Biochemist: The target is a YfcL family protein from the bacterium Pristicoccus aurantiacus, possibly one domain of it, and the binder is a nanobody. Both chains are numbered sequentially as shown.
Target: MSHPQRCEPIIRHVKISFQDTGDHDTMTDPLADRAAAIHEALRHMENHADEDQLFALGYLIPQVPLVMEMAEYEPENVEPEDFDALFAEWLEGTFAEDAMSPQDRGQILMLWLEACQLADAA
Starting binder: DVQLQASGGGSVQAGGSLRLSCVASQNIVSDALMGWYRQVPGSQRERVALIFRSRSNYAGSVEGRFTISRDNAKNSIYLQMNNLKPEDSAVYYCRALLDDEYWGQGTQVTVSS

Here is the predicted structure of the unmutated complex.
């Protein structure tokens, strides 16, 4: 779920992967970079998941790009850790709108934290 | 394959109002991140407003004047544009993001001084 935001968002429309690799004059975006790393970690976890984890990973993976589309920030004003906080807040909202059970919330949050740790080690 | 059809553009005097509509060919509006973007020739396309479930956001230049909404039963989103200014003149595009990205063909809005 998106957050209604009232600040002056000058959001570059960010596509989370497949950004150009020109390396010069390429816009640096710490939030998008963190989101891409976590997205990659989640997809890796999905490839090695047991059956019990597939629902939770299927819930998390598509929301990463949605959060980035709705995020309002200036790239020069954020750090990678801001993505983690933003996504966690986003998840609380979607849990409520989907009437997510406590058990599913717990599993989803555990896998989310694991993905963050994998992205840290990368 | 999803097609988006935007409409409702036109010419209006500054201070006037217009309402844009975008209809999706498949039942996706309730689940997709939907939005309106605009583009002036020679510039990059810019976000105007987004909506996903109960969340919405707006470009600062239009906040308080524009309202995005949706009607899931009609598989449509809308952009109510009030207190229009000449700098709002642009081609407005609707967009849906689900598994893939889909764009409408655009509708011209022209605001005269």
């Amino acid at each position: 779920m998106s957050h209604p935001q009232r600040c002056e968002p000058i959001i570059r429309h960010v596509k989370i992967s497949f950004q150009d690799t020109g390396d010069h004059d390429t816009m640096t975006d710490p939030l998008a970079d963190r989101a891409a790393a976590i997205h990659e970690a989640l997809r890796h976890m999905e490839n090695h998941a047991d059956e019990d984890q597939l629902f939770a990973l299927g819930y998390l993976i598509p929301q990463v790009p949605l959060v980035m589309e709705m995020a309002e920030y200036e790239p020069e004003n954020v750090e990678p850790e801001d993505f983690d906080a933003l996504f966690a807040e986003w998840l609380e909202g979607t849990f409520a709108e989907d009437a997510m059970s406590p058990q599913d919330r717990g599993q989803i949050l555990m896998l989310w934290l694991e993905a963050c740790q994998l992205a840290d080690a990368a | 394959d999803v097609q988006l059809q935007a409409s409702g553009g036109g010419s209006v005097q500054a201070g006037g109002s217009l309402r844009l509509s975008c209809v999706a060919s498949q039942n996706i509006v309730s689940d997709a991140l939907m939005g309106w973007y605009r583009q002036v020739p020679g510039s990059q396309r810019e976000r105007v407003a987004l909506i996903f479930r109960s969340r919405s956001n707006y470009a600062g230049s239009v906040e308080g004047r524009f309202t995005i909404s949706r009607d899931n039963a009609k598989n449509s989103i809308y952009l109510q544009m009030n207190n229009l200014k000449p700098e709002d003149s642009a081609v407005y595009y609707c967009r849906a993001l689900l598994d893939d990205e889909y764009w409408g063909q655009g509708t011209q809005v022209t605001v005269s001084s």
What does the site look like?

Structural biologist: It is mostly helical. The target's Leu66, Met70 and Trp90 offer greasy surface, and acidic residues surround them: Glu69, Glu72, Glu89, Glu97 and Asp98. The nanobody meets it with all three CDR loops, CDR2 most of all. Every structure and every binding result we discuss is computed from models of the two proteins together; none is measured.

Biochemist: Start in CDR2 with Phe52→Leu. Phe52 lies against the target's Leu66 and Trp90. Statement: this change would impair predicted recognition of the target. True?

Structural biologist: True, recognition is predicted to be much poorer, so the baseline stays. The model finds no pose it trusts, which leaves no new contacts to read. Leu is greasy but has no aromatic ring to set against Trp90, which may be the problem.

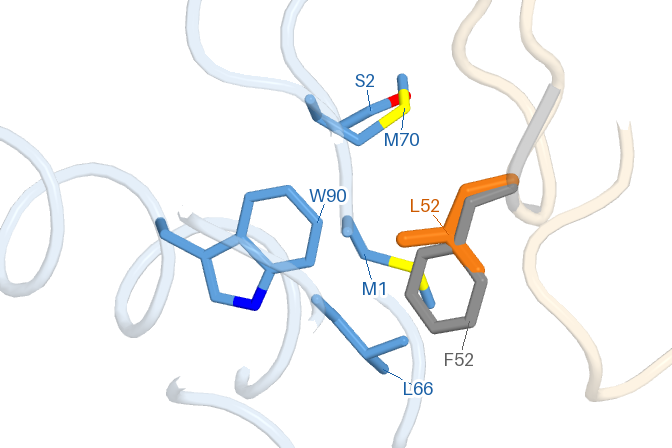
Phe52→Leu laid onto the earlier design's pose, near the target's Leu66, Met70 and Trp90, with the old side chain gray, the new one orange and the target's residues blue. These views use one predicted model apiece and draw its polar contacts as dashes; the text counts only contacts that most of the models share.

Biochemist: Next, a double mutant in CDR2: Arg53→Tyr with Arg55→Phe. Arg53 contacts the target's Glu97 and forms a salt bridge with Asp98. Arg55 packs on Trp90 and hydrogen-bonds to its backbone. Real talk, is this pair bad news for binding?

Structural biologist: Yes, predicted binding suffers badly, and the baseline is unchanged. Again the binder has no reliable placement. The pair removes two positive charges facing an acidic surface, a likely cause, though the two changes can't be separated.

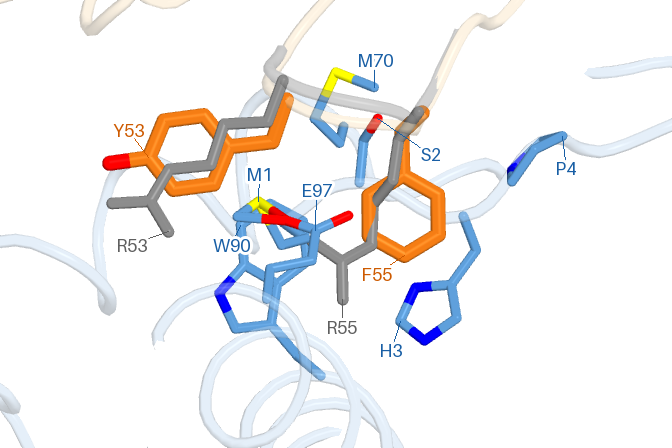
Arg53→Tyr and Arg55→Phe laid onto the earlier design's pose, near the target's Met70, Trp90 and Glu97.

Biochemist: Over to CDR3 and Arg95→Tyr. Arg95 forms a salt bridge with the target's Glu69. Say what the change does to the predicted interaction.

Structural biologist: It loosens it severely, by prediction, and the baseline stands. The modelled complex loses its dependable pose. Tyr is neutral and can't replace a salt bridge to Glu69, which probably matters here.

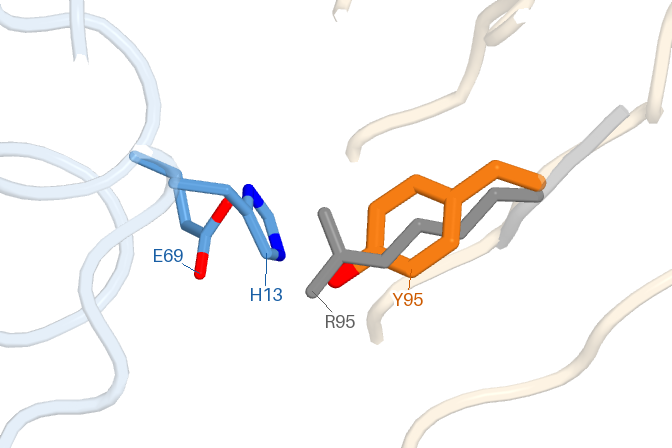
Arg95→Tyr laid onto the earlier design's pose, near the target's His13 and Glu69.

Biochemist: Back in CDR2, Leu50→Arg comes with Arg55→Glu. Leu50 rests on the target's Met70; Arg55 has its packing and backbone hydrogen bond at Trp90. Statement: the pair would impair predicted recognition. True?

Structural biologist: True, and the predicted loss is large. The baseline remains as it was. No trustworthy pose emerges. One change puts a charge where a greasy side chain meets Met70, and the other puts a negative charge at an acidic site; either or both could be to blame.

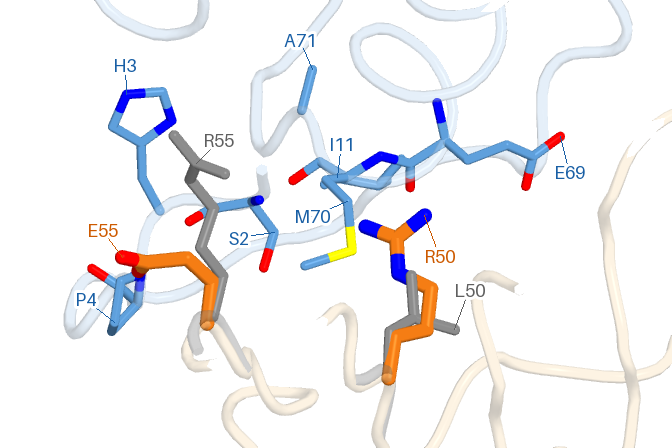
Leu50→Arg and Arg55→Glu laid onto the earlier design's pose, near the target's Glu69 and Met70.

Biochemist: Now Arg53→Leu with Tyr58→Lys, both in CDR2. Arg53 has its contact with the target's Glu97 and its salt bridge with Asp98, while Tyr58 only grazes Glu72. Real talk, bad news for binding?

Structural biologist: Yes, the predictions put this mutant far behind, and the baseline holds. The pose is too uncertain to interpret. Losing Arg53's charge beside Glu97 and Asp98 is a plausible reason, but Lys58 can't be cleared, since the changes come together.

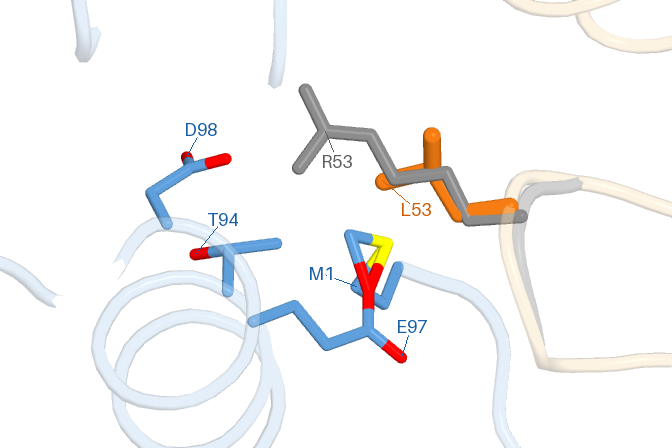
Arg53→Leu laid onto the earlier design's pose, near the target's Thr94, Glu97 and Asp98.

Biochemist: A single change at the CDR2 neighbor: Ser56→Asn. Ser56 has only a marginal contact with the target's Met70. Say what it does to the predicted interaction.

Structural biologist: Nothing notable; the interaction is predicted to hold at about the same level. The baseline keeps Ser56. Asn56 touches Met70 just as lightly, the pose moves somewhat, and the backbone of the binder's Ser54 gains a hydrogen bond to the target's Glu97. Swapping one small polar residue for another at the edge plausibly costs little.

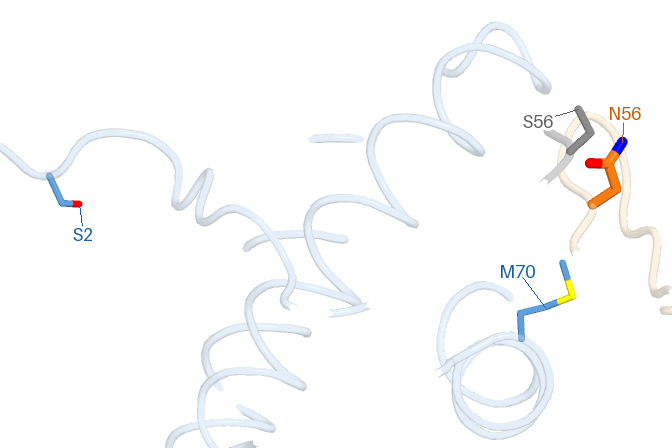
Ser56→Asn near the target's Ser2 and Met70.

Biochemist: Ser54→Tyr, then, also in CDR2. Ser54 hydrogen-bonds to the target's Glu97. Statement: this change would impair predicted recognition. True?

Structural biologist: True, recognition is predicted to be worse, and the baseline stays. Tyr54 packs on Glu97 instead of hydrogen-bonding to it, and the pose shifts. The binder's Arg47 picks up a salt bridge with the target's Glu72, but that doesn't rescue the result. A bulky aromatic is probably a poor stand-in for a small polar residue here.

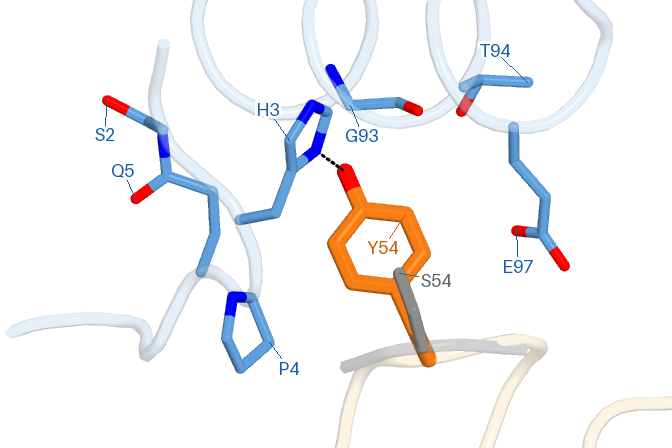
Ser54→Tyr near the target's Gly93, Thr94 and Glu97.

Biochemist: Same stretch, two changes: Arg53→His and Ser54→Gln. Arg53 pairs with the target's Asp98 and contacts Glu97, which also takes Ser54's hydrogen bond. Real talk, bad news for binding?

Structural biologist: Yes, predicted binding drops sharply, so the baseline is kept. The model can't place this binder with confidence. His carries a full positive charge much less reliably than Arg, which may weaken the pull toward the acids; Gln54's share is unknown.

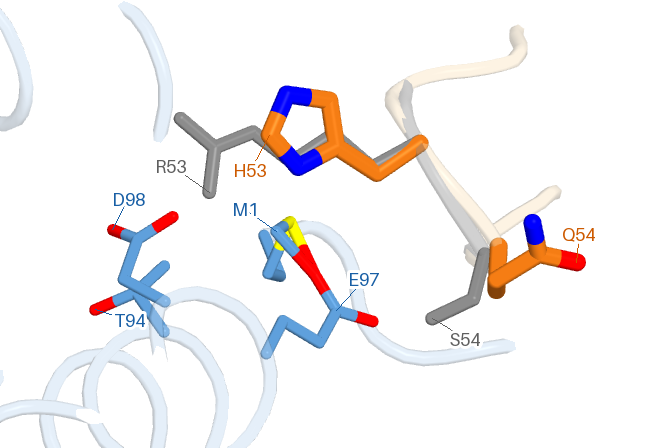
Arg53→His and Ser54→Gln laid onto the earlier design's pose, near the target's Thr94, Glu97 and Asp98.

Biochemist: Return to CDR3 with Arg95→Lys. Arg95 holds that salt bridge with the target's Glu69. Say what the change does to the predicted interaction.

Structural biologist: It tightens it, by prediction, and this mutant becomes the new baseline. Lys95 keeps the salt bridge with Glu69, as its positive charge allows. The pose shifts: the binder's Tyr37 gains a hydrogen bond to Glu69 and Leu50 now packs on it too. There are costs: Arg55 loses its hydrogen bond to Trp90's backbone, and the binder's Glu101 sits close to Glu69, like charge near like. Why Lys beats Arg isn't settled by these contacts.

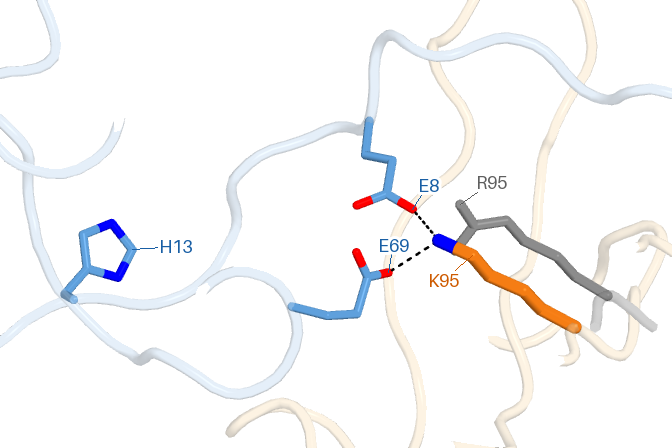
Arg95→Lys near the target's Glu8, His13 and Glu69.

Biochemist: On that baseline, Leu33→Val in CDR1 joins Tyr58→Arg in CDR2. Leu33 packs on the target's Leu66, Glu69 and Met70; Tyr58 still only skims Glu72. Statement: the pair would impair predicted recognition. True?

Structural biologist: Not true; recognition is predicted to improve, and both changes carry forward. Val33 keeps all three of Leu33's contacts, and Arg58 touches Glu72 as faintly as Tyr58 did. As the pose shifts, the binder's Phe52 reaches Met70, and Arg55 regains its hydrogen bond to Trp90's backbone while giving up a salt bridge with Glu97. A positive charge near Glu72 may help, but the two changes aren't tested apart.

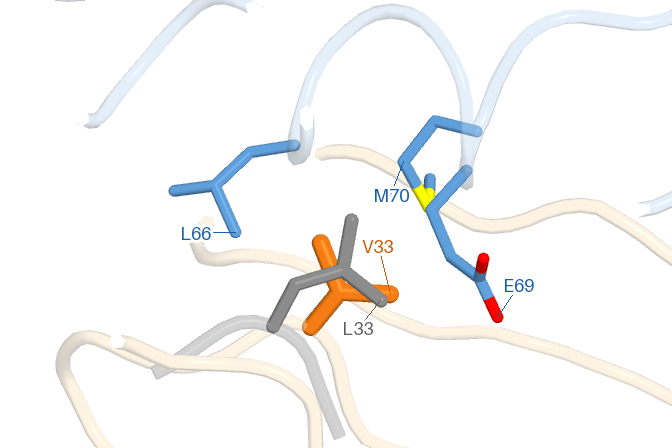
Leu33→Val near the target's Leu66, Glu69 and Met70.

Biochemist: Phe52→Tyr next. In the current baseline, Phe52 packs on the target's Leu66, Met70, Trp90 and Thr94. Real talk, is it bad news for binding?

Structural biologist: Yes, predicted binding is worse, and Phe52 stays in the baseline. Tyr52 keeps Leu66, Met70 and Trp90 but loses Thr94, even as the binder's Arg55 gains a salt bridge with Glu97. The ring is still there, so the added polar hydroxyl in a greasy spot is the likelier cost.

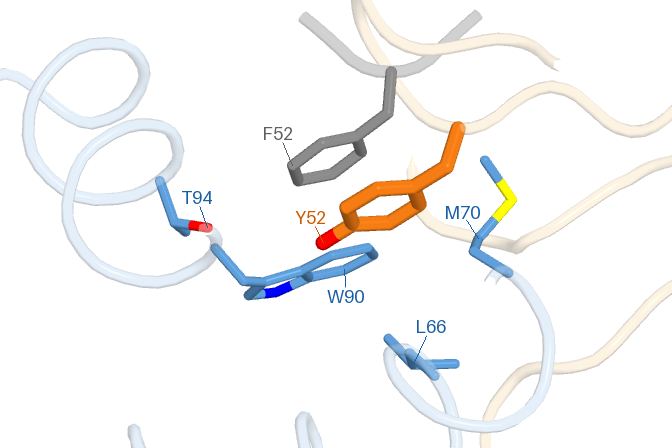
Phe52→Tyr near the target's Leu66, Met70, Trp90 and Thr94.

Biochemist: Arg53→Gly with Asn57→Gln, both CDR2. Arg53 now forms salt bridges with both Glu97 and Asp98 of the target. Asn57 packs on Glu72 and hydrogen-bonds to Met70's backbone. Say what the pair does to the predicted interaction.

Structural biologist: It loosens it drastically, according to the predictions; the baseline doesn't move. No pose is firm enough to read. Gly removes Arg53's charge and its whole side chain, a probable contributor, while Gln57's effect stays hidden in the pair.

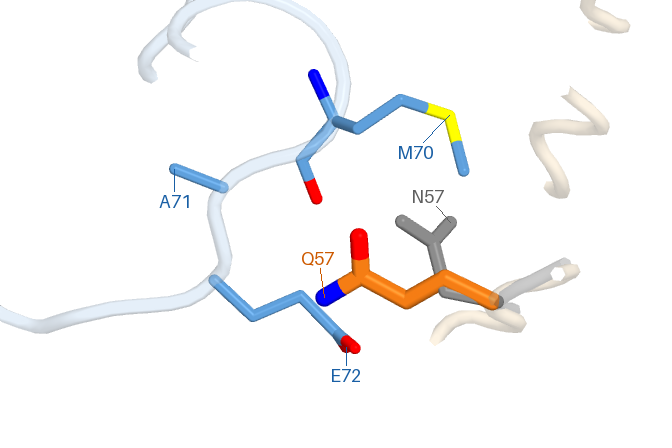
Asn57→Gln laid onto the earlier design's pose, near the target's Met70, Ala71 and Glu72.

Biochemist: Ser56→Glu in CDR2 with Leu97→Ile in CDR3. Ser56 brushes the target's Met70, and Leu97 packs on Leu66 and Glu69. Statement: the pair would impair predicted recognition. True?

Structural biologist: True, and by a wide margin in the predictions. The baseline stays. Yet Glu56 still brushes Met70 and Ile97 still packs on Leu66 and Glu69, so the contacts don't explain the drop. A new negative charge at an acidic site could contribute, but nothing here isolates it.

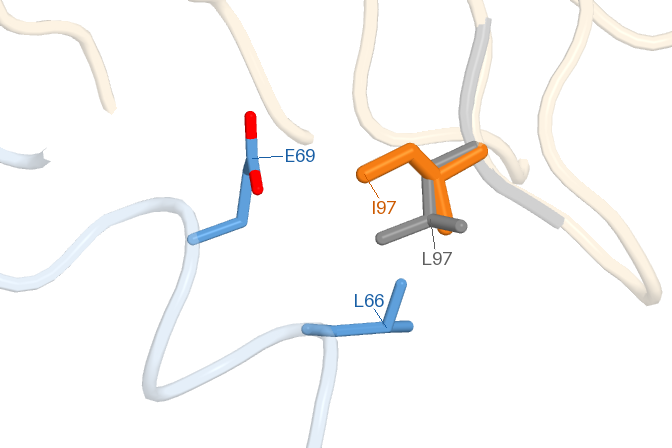
Leu97→Ile near the target's Leu66 and Glu69, with the old binder laid onto the new pose.

Biochemist: Leu50→Phe, alone this time. Leu50 packs on the target's Glu69 and Met70. Real talk, bad news for binding?

Structural biologist: Yes, predicted binding falls steeply, and Leu50 is retained. The model no longer settles on a credible pose. Phe is greasy too, so its larger size is the more likely trouble.

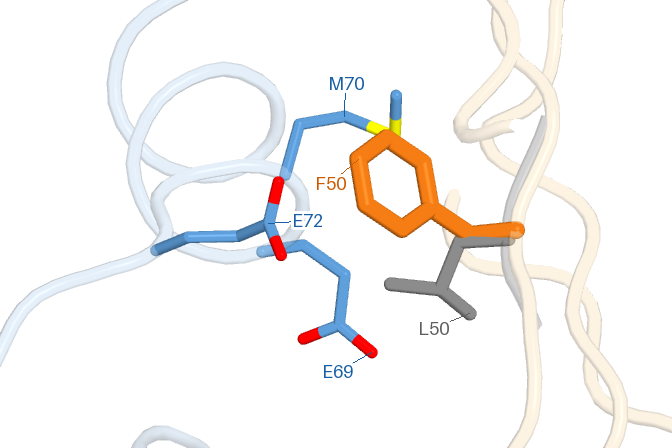
Leu50→Phe laid onto the earlier design's pose, near the target's Glu69, Met70 and Glu72.

Biochemist: Another CDR2 pair, Arg53→His and Arg55→Tyr. Arg53 bridges to the target's Glu97 and Asp98; Arg55 packs on Trp90 and hydrogen-bonds to its backbone. Say what the pair does to the predicted interaction.

Structural biologist: It weakens it greatly, by prediction, so both arginines remain in the baseline. The pose can't be relied on. Positive charge is reduced at one position and removed at the other, which suits an acidic site poorly, though the blame can't be divided.

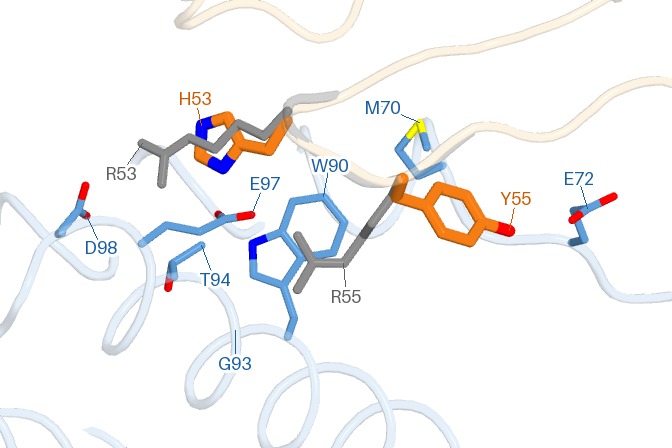
Arg53→His and Arg55→Tyr laid onto the earlier design's pose, near the target's Trp90, Glu97 and Asp98.

Biochemist: Ile51→Lys in CDR2. Ile51 makes only a slight contact with the target's Met70. Statement: this change would impair predicted recognition. True?

Structural biologist: True, recognition is predicted to be worse, and the baseline keeps Ile51. Lys51 has the same slight contact with Met70, though the pose shifts. The contacts don't account for the loss; trading a greasy side chain for a charged one may be unfavorable here.

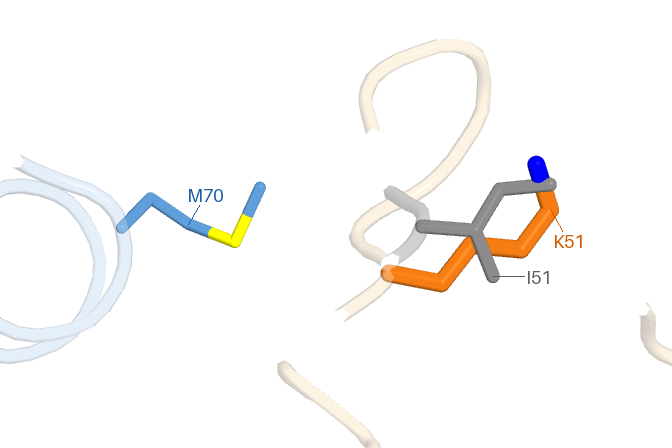
Ile51→Lys near the target's Met70.

Biochemist: Ser54→Gly. Ser54 still has its hydrogen bond to the target's Glu97. Real talk, bad news for binding?

Structural biologist: Yes, the predicted binding is worse, and Ser54 stays. Gly54 has only a faint contact with Glu97. With no side chain, it can't offer the hydroxyl that Ser does, which fits the loss.

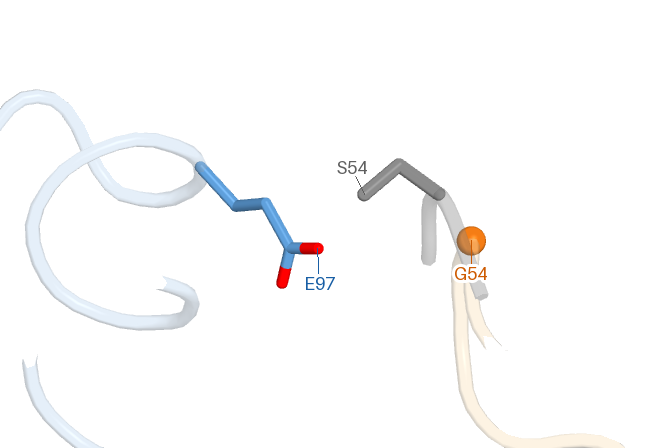
Ser54→Gly near the target's Glu97.

Biochemist: Phe52→Val in CDR2 with Leu97→Val in CDR3. Phe52 packs on the target's Leu66, Met70, Trp90 and Thr94; Leu97 packs on Leu66 and Glu69. Say what the pair does to the predicted interaction.

Structural biologist: It loosens it heavily, by prediction, and the baseline is untouched. The binder's position becomes too doubtful to read. Both replacements are smaller, and Val52 lacks a ring, so lost greasy surface is a reasonable guess, with no way to apportion it.

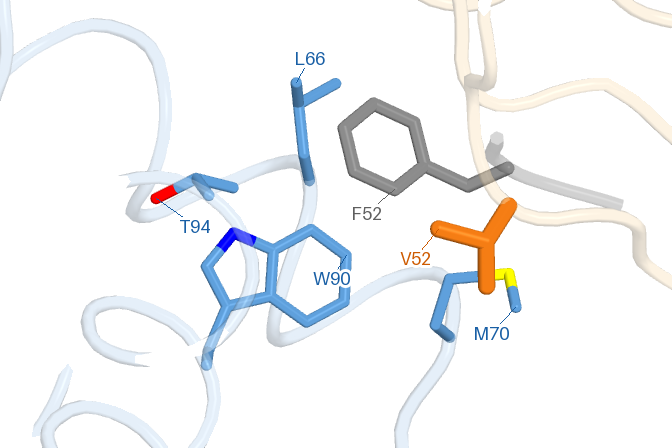
Phe52→Val laid onto the earlier design's pose, near the target's Leu66, Met70, Trp90 and Thr94.

Biochemist: Asn57→Ser in CDR2. Asn57 packs on the target's Glu72 and hydrogen-bonds to Met70's backbone. Statement: this change would impair predicted recognition. True?

Structural biologist: True, the predicted loss is large, and Asn57 stays in the baseline. Ser57 keeps no lasting contact with the target. The binder's Arg47 gains hydrogen bonds to the backbones of Glu69 and Ala71, and Arg55 gains a salt bridge with Glu97, but these don't compensate. Ser is polar yet shorter, so it may not reach what Asn does.

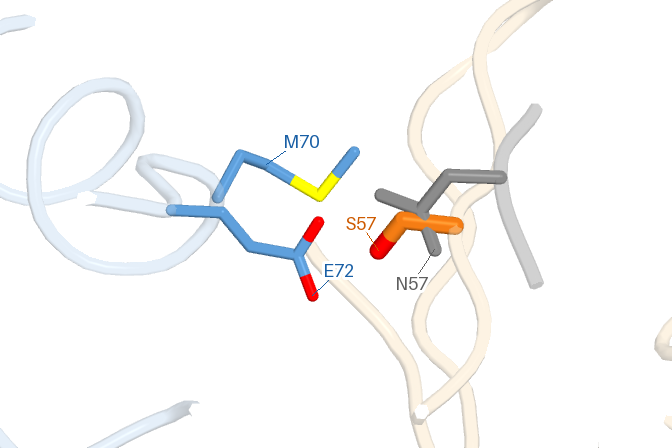
Asn57→Ser near the target's Met70 and Glu72.

Biochemist: So which design comes out on top?

Structural biologist: The one carrying Arg95→Lys, Leu33→Val and Tyr58→Arg. It is predicted to be far better than the start, with a confidently modelled interface.
Final binder: DVQLQASGGGSVQAGGSLRLSCVASQNIVSDAVMGWYRQVPGSQRERVALIFRSRSNRAGSVEGRFTISRDNAKNSIYLQMNNLKPEDSAVYYCKALLDDEYWGQGTQVTVSS

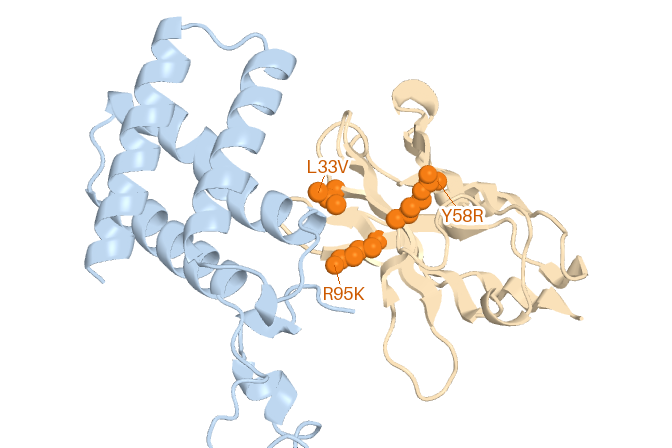
The whole final complex, with the target pale blue, the binder pale orange and the side chains that differ from the start shown as orange spheres.

Biochemist: What does this target want from a binder?

Structural biologist: The predictions favor a greasy center with positive charge around it. Position 52 wants Phe: Tyr is worse and Leu far worse, each on its own. Position 50 wants Leu, since Phe alone is far worse. Position 33 accepts Val, at least alongside Arg58, and Leu97 is best kept, though its replacements are only tried in pairs.

For charge, position 95 needs a positive side chain to meet the target's Glu69, with Lys favored over Arg and neutral Tyr rejected. Arg53 faces Glu97 and Asp98, and Arg55 works at Trp90. Every mutant that replaces either one is far worse, but always with a second change, so that lesson is strong without being isolated.

Small polar residues matter too. Ser54 suits Glu97 better than Tyr or Gly, and Asn57 is predicted to be hard to replace, even with Ser. Position 56 tolerates Asn. The predictions advise against losing the aromatic ring at 52, enlarging Leu50 or giving up positive charge at 95, and they urge caution about adding negative charge near those acids. Whether the final design really binds remains unknown until someone tests it.